The target is a Nitrososphaerota response regulator with CheY-like receiver, AAA-type ATPase and DNA-binding domains.

Target sequence, possibly a single domain: MVVDDEPDVVFTIKKVLESDGFEVDAFYDSDLALKRFKGGLYDLLILDVRMPVMNGFELYAKLQDIDDKIKVIFMSALSDLEEYEMAGKEEDPRRRKRHFIQKPVGNKDLIERVNTLLSF

Starting nanobody, numbered sequentially rather than by an antibody scheme: QVQLVESGGGLVQAGDSLRLSCAASGRTDDIDALGWFRQAPGKERERVASIYIEYGLEDYADSVKGRFTISRDNAKRTLYLQMNTLKPEDTAVYYCAALDSRFRIYWGQGTQVTVSS

Co-folded model of the target and the binder:
């Protein structure tokens, strides 16, 4: 499942992953993604961090309540990643154990990172 | 960098049990997942079992479910694979692997497991 509020980004990611043989469900809206999500259907989430109404972290938390076996990659702009790291005040012991991809990401790099994560 | 060293391989008979160990050293604070992989002669390397450290999520290849158990000892920085009811088709070189938060995979040198009928 891919969720990003920018349709051009979602379309590009979907096309790239499908070219490597993945099945991809794409959403531009976190609420719609949450409503359409079914436990046991997906192997991986690719979530944009910065989205209106419900950000990528909030969406992931809700999806984990439905399927606790779901893997995630967060997509973040460099400025957002720096802000997240500088904020460094998170008391949640799990915050640093997440996989991030910095945007923009090349097509081959995206495929390689997805395959690496899914190999475990 | 993290370094991984496997041990506990050997020659056993079908139906026997064997326990593999993987000692981790170096920078282990950035490791998100650990796993056992195996490669039989003329075959591709395949995942046997994995564990995601933060969630404790374990996953197993279908061929080993109910026979193999992955576990770890945080204090000793050691990953284990308990292999029960071994079959000749389990014969392979077994590798320990670690995945860091930057999508880097670190491999051990491997330990041979040979199961005779």
């Amino acid at each position: 499942m891919v969720v990003d509020d920018e349709p051009d980004v979602v379309f590009t990611i979907k096309k790239v992953l499908e070219s490597d043989g993945f099945e991809v469900d794409a959403f531009y809206d976190s609420d719609l993604a949450l409503k359409r999500f079914k436990g046991g259907l997906y192997d991986l989430l690719i979530l944009d961090v910065r989205m209106p109404v419900m950000n990528g972290f909030e969406l992931y938390a809700k999806l984990q309540d439905i399927d606790d076996k779901i893997k995630v990659i967060f997509m973040s702009a460099l400025s957002d990643l720096e802000e997240y790291e500088m904020a460094g005040k998170e008391e949640d012991p799990r915050r640093r154990k997440r996989h991030f991809i910095q945007k923009p990401v090349g097509n081959k790099d995206l495929i390689e990172r997805v395959n690496t994560l899914l190999s475990f | 960098q993290v370094q991984l060293v496997e041990s506990g391989g050997g020659l056993v008979q079908a139906g026997d049990s064997l326990r593999l160990s993987c000692a981790a050293s170096g920078r282990t604070d950035d490791i998100d997942a650990l796993g056992w992989f195996r490669q039989a002669p003329g075959k591709e390397r395949e995942r046997v079992a994995s564990i995601y450290i933060e969630y404790g999520l374990e996953d197993y290849a279908d061929s080993v479910k109910g026979r193999f158990t992955i576990s770890r000892d945080n204090a000793k920085r050691t990953l284990y694979l308990q292999m029960n009811t071994l079959k000749p088709e389990d014969t392979a070189v077994y590798y320990c692997a670690a995945l860091d938060s930057r999508f880097r995979i670190y491999w051990g040198q491997g330990t041979q497991v040979t199961v005779s009928s």

All structures and effects here are computational, so each outcome is a prediction rather than an assay result.

The first variant carries Y52W and L57D in the binder's CDR2. Y52 lies against target K71, L117 and F120 and hydrogen-bonds to the L117 backbone, while L57 rests on target K69. The variant is predicted to bind about as well as its parent, the starting design, which stays in place. W52 keeps the packing without the hydrogen bond, D57 only grazes target D68, and binder Y55 gains a bond to target R98. The changes may offset one another.

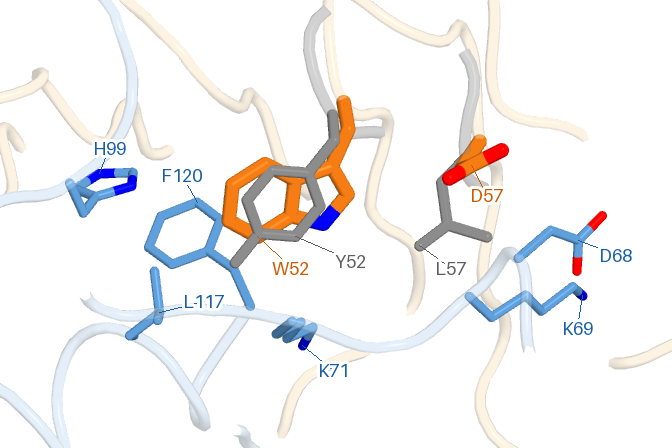
Y52W and L57D with target K69, K71, L117 and F120; old side chains are gray, new ones orange and target residues blue. Each close-up shows one of several predicted models, with close polar atoms joined by dashes; the discussion ignores those that don't recur across predictions.

L99E and S101L alter CDR3, where L99 contacts target F120 and S101 brushes target R98 and H99. Predicted affinity falls sharply, and no reliable binding mode emerges. A charge in place of leucine beside a phenyl ring is a plausible cause.

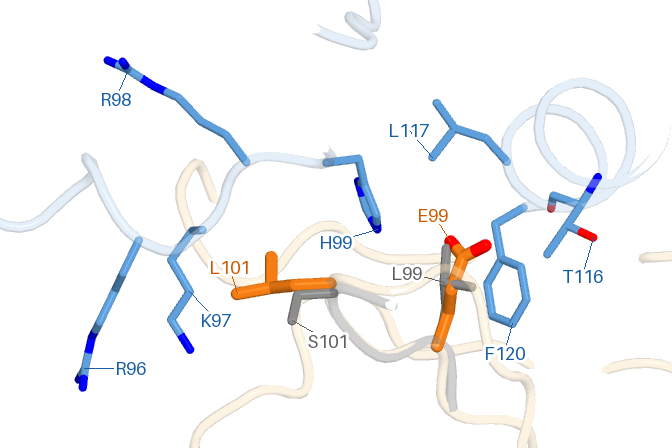
L99E and S101L overlaid on the parent's pose, with target R98, H99 and F120.

D29Q, E54I, S101N and F103D span all three CDRs. D29 bonds through its backbone to target K97, E54 leans on that lysine, and S101 makes little contact. F103 nestles among target I73, H99, I101 and R113. This variant is probably a much weaker binder, and its placement is uncertain. Losing the F103 ring seems the costliest change, though it is not tested alone.

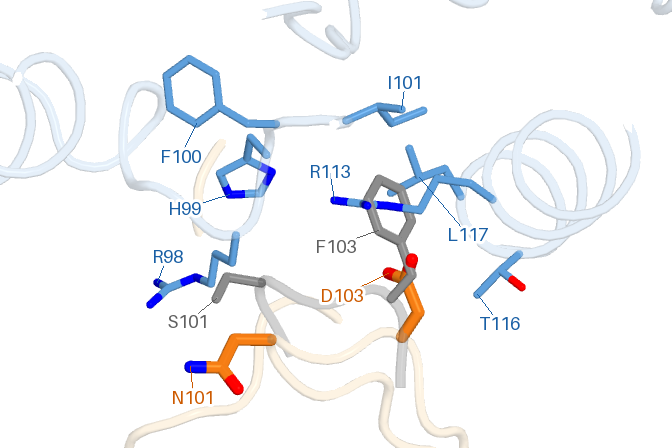
F103D and S101N with target H99, I101 and R113.

L99F and I105M replace two CDR3 side chains that touch target F120, with I105 also reaching target T116. Predicted binding drops steeply, leaving no dependable pose. Both replacements are hydrophobic, so shape probably matters here too.

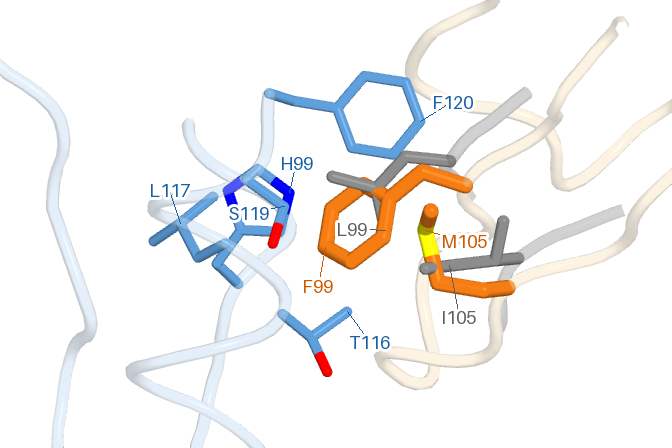
L99F and I105M with target T116 and F120.

I31V shortens a CDR1 residue with no consistent target contact, and L99N replaces the leucine against target F120. The complex is likely far looser than the parent's and cannot be modelled with confidence. The polar amide at 99 is the likelier cause, since it removes a nonpolar contact.

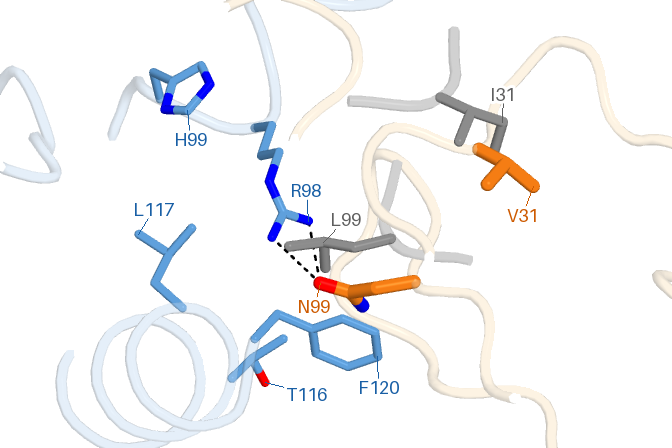
L99N and I31V with target H99, L117 and F120.

L34I, Y55W, L57Y and F103Y come together. L34 grazes target F120, Y55 bonds to target Y60 and rests on R94, L57 meets target K69, and F103 sits by target I73 and I101. Binding should weaken. I34 and Y57 keep similar contacts, but W55 lacks the hydrogen bond. Y103 bonds to the target F100 backbone and leaves both isoleucines, suggesting that a hydroxyl suits this nonpolar patch poorly.

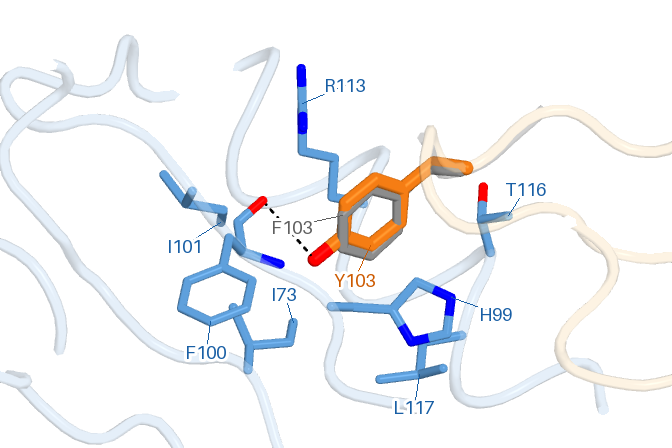
F103Y with target I73, F100, I101 and R113.

Y55N and L57A shrink the CDR2 residues that meet target Y60 and R94, and target K69, respectively. The variant is a stronger predicted binder and becomes the parent. N55 hydrogen-bonds to the backbone of target D68 and I70, A57 still touches K69, and binder E54 takes over the bond to Y60. Smaller side chains may let the loop settle against the target backbone, even though binder Y52 loses L117 and F120.

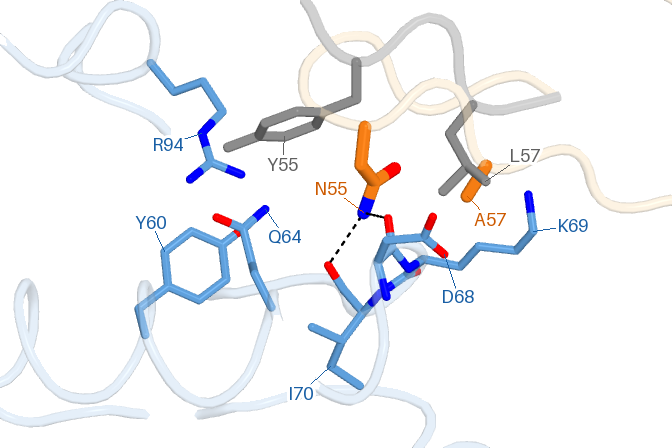
Y55N and L57A with target Y60, D68, K69 and I70.

D32R, A33V, Y52W and L99F each add bulk. In the new parent, D32 forms a salt bridge with target R98 and bonds to H99. A33 touches target F120, Y52 touches target K71, and L99 contacts target H99, L117 and F120. Computed affinity plunges, with no trustworthy pose. Charge repulsion from R98 and crowding around F120 could both contribute.

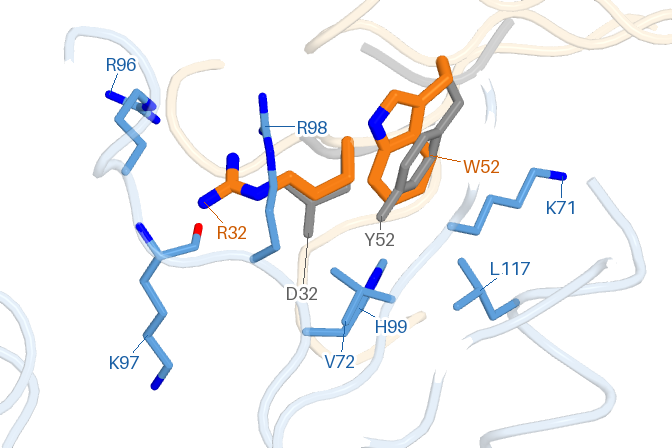
Y52W and D32R overlaid on the parent's pose, with target K71, R98 and H99.

G35V and A57Q enlarge a CDR1 glycine that skims target F120 and the alanine against target K69. The variant is probably far weaker than the parent, and its position is unresolved. A branched valine may not fit beside F120, although glutamine could share the blame.

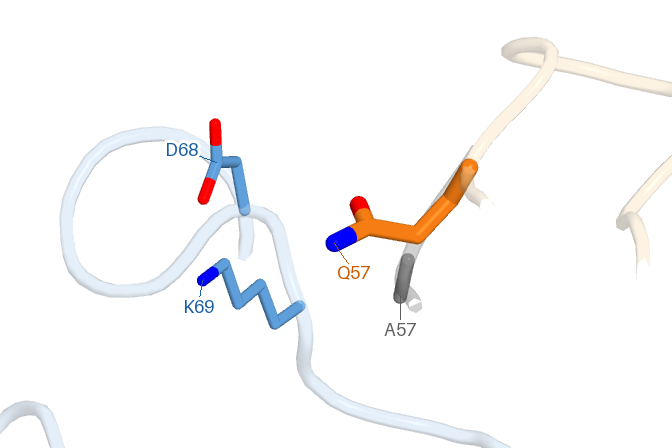
A57Q with target D68 and K69.

The next variant has D32N, E54W, A97T and D100V. D32 and E54 both pair with target R98, and E54 also bonds to target Y60. A97 touches target F120, and the D100 backbone bonds to target H99. Predicted binding declines. N32 bonds to target K97 and H99, T97 stays on F120, W54 moves to target K71, H99 and L117, and V100 loses its bond. Giving up both salt bridges to R98 may explain the decline.

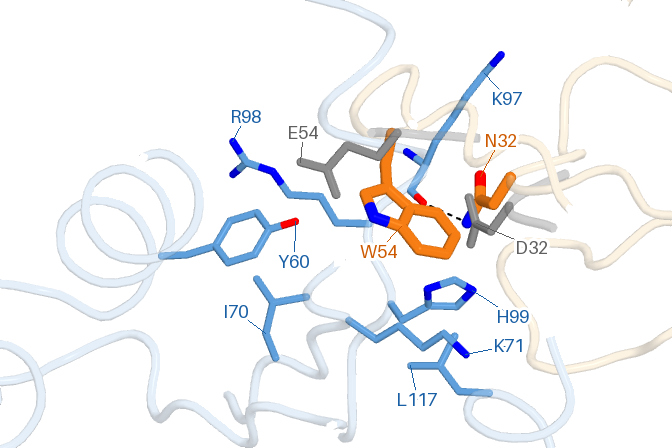
E54W and D32N with target Y60, K71, R98 and H99.

L99N and F103I change the CDR3 residues that cover target L117 and F120, and target I73 and I101, respectively. The complex is likely much looser, with no convincing arrangement. Both mutations reduce the nonpolar surface on offer, which probably undermines the core of the interface.

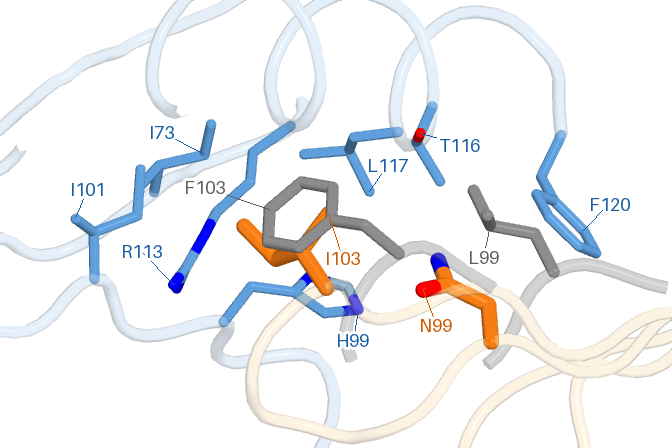
F103I and L99N with target I73, I101, L117 and F120.

A33D and I105M replace two binder residues bordering target F120, the second also touching T116. The interaction is expected to weaken. D33 gains a bond to target H99 and M105 keeps both contacts, but binder Y52 and E54 lose packing on target K71 and Y60. An acid beside the F120 ring may cost more than its new bond returns.

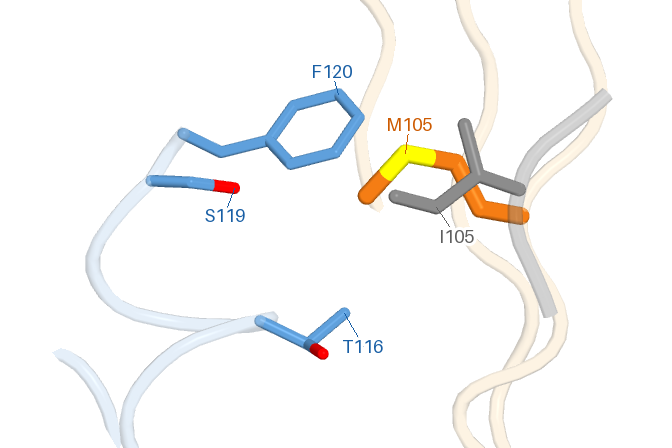
I105M with target T116, S119 and F120.

G35S and S101L alter two binder residues at the edge of contact, G35 near target F120 and S101 near target R98, H99 and F100. The variant is predicted to bind more strongly and becomes the parent. S35 now meets F120, and L101 lies along target K97 and R98. Binder Y52 regains F120, and binder E58 bonds to target K69. Serine may fill a gap too small for valine. S101L also appeared with L99E, which points to the glutamate as the cause of that earlier drop.

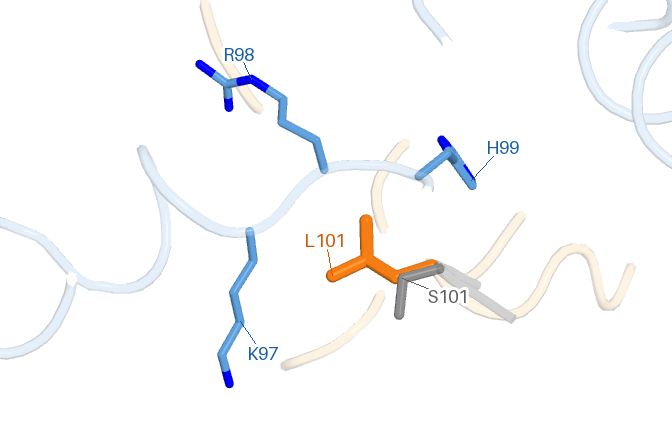
S101L with target K97, R98 and H99.

A97F and D100Q change the CDR3 alanine against target F120 and the aspartate whose backbone bonds to target H99. Modelled affinity falls a long way, and no pose is well supported. A second phenyl ring probably takes up space that F120 needs.

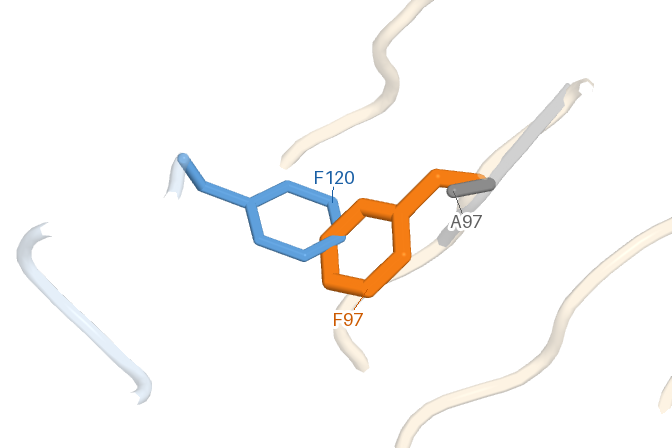
A97F overlaid on the parent's pose, with target F120.

I53W and A57Y put aromatics into CDR2, where I53 has no stable contact and A57 grazes target D68. This is probably a weaker binder than the parent. W53 reaches target K97 and Y57 reaches K69, but binder E58 loses its bond to K69 and binder L99 leaves target H99. The added bulk may displace existing contacts.

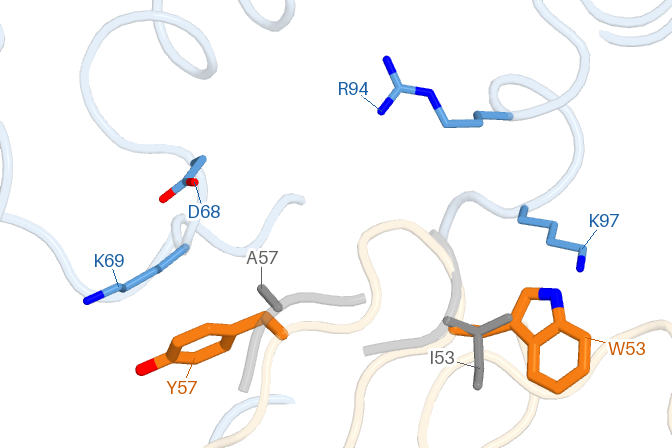
A57Y and I53W with target D68, K69 and K97.

Y52R and E58R add positive charge to CDR2. Y52 contacts target K71 and F120, and the E58 backbone bonds to target K69. Predicted binding holds roughly level, and the parent is kept. The arginines only brush K71 and K69, and binder E54 loses its bond to target Y60. The contacts do not explain why these losses cost so little.

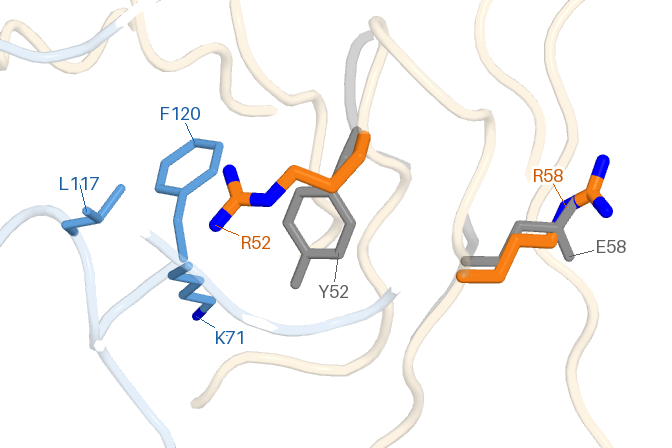
Y52R and E58R with target K71, L117 and F120.

D32N, I53A, L101S and R102S are combined. D32 rests on target H99 and L101 on target K97 and R98, while I53 and R102 have no lasting contacts. The complex is likely tighter, and this variant becomes the parent. N32 and the restored S101 bond to the backbone of target K97 and R96, respectively. A53 touches K97, and S102 skims H99. Small, uncharged residues may approach this basic stretch more closely. D32N earlier accompanied a decline, so its own contribution is unclear.

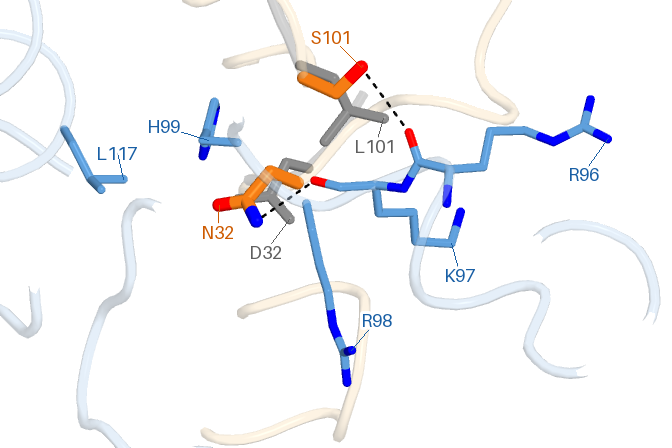
L101S and D32N with target R96, K97 and H99.

D30N and A97L change a CDR1 aspartate that brushes target R96 and K97, and the alanine against target F120. Binding should weaken greatly, and the pose becomes uncertain. Every variant with a larger residue at 97 fares worse, so crowding of F120 is the likely reason.

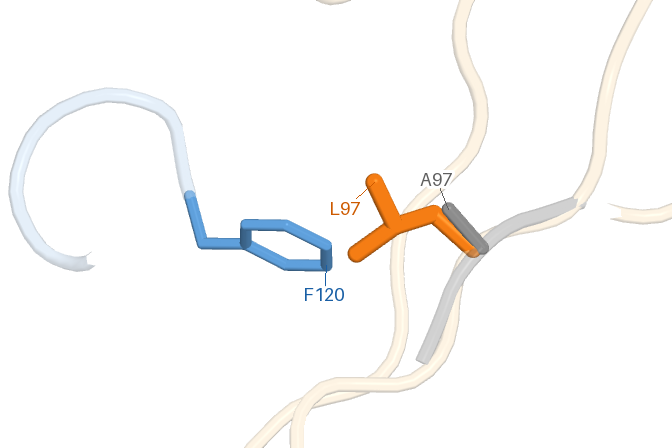
A97L overlaid on the parent's pose, with target F120.

The best design carries D32N, G35S, I53A, Y55N, L57A and R102S. It has a confidently modelled interface and is predicted to bind far better than the start.

Final sequence: QVQLVESGGGLVQAGDSLRLSCAASGRTDDINALSWFRQAPGKERERVASIYAENGAEDYADSVKGRFTISRDNAKRTLYLQMNTLKPEDTAVYYCAALDSSFRIYWGQGTQVTVSS

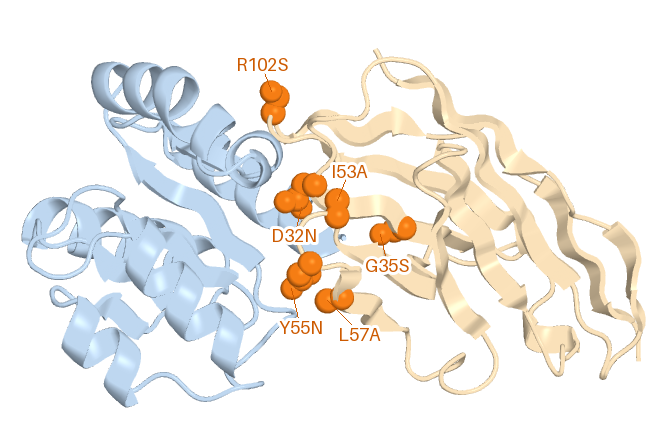
The final complex, with the target pale blue, the binder pale orange and side chains that differ from the start as orange spheres.

The predictions favor a snug pocket for target F120, lined by small residues at binder positions 33, 35 and 97 and by F37, R47, L99 and I105. They also favor keeping binder F103 on the patch around target I73 and I101. Every variant that replaces L99 or F103 does worse, though always alongside other mutations.

At the rim, the models prefer small neutral residues that reach the target backbone: binder N32 and S101 at target K97 and R96, and binder N55, beside a compact A57, at target D68. Binder D29, E54 and D59 supply acids for target R96, R98 and K69, while position 52 tolerates change. On these predictions, a design should avoid bulk or new charge around F120, polar replacements for L99 and F103, and large aromatics at 53 to 55 or 57.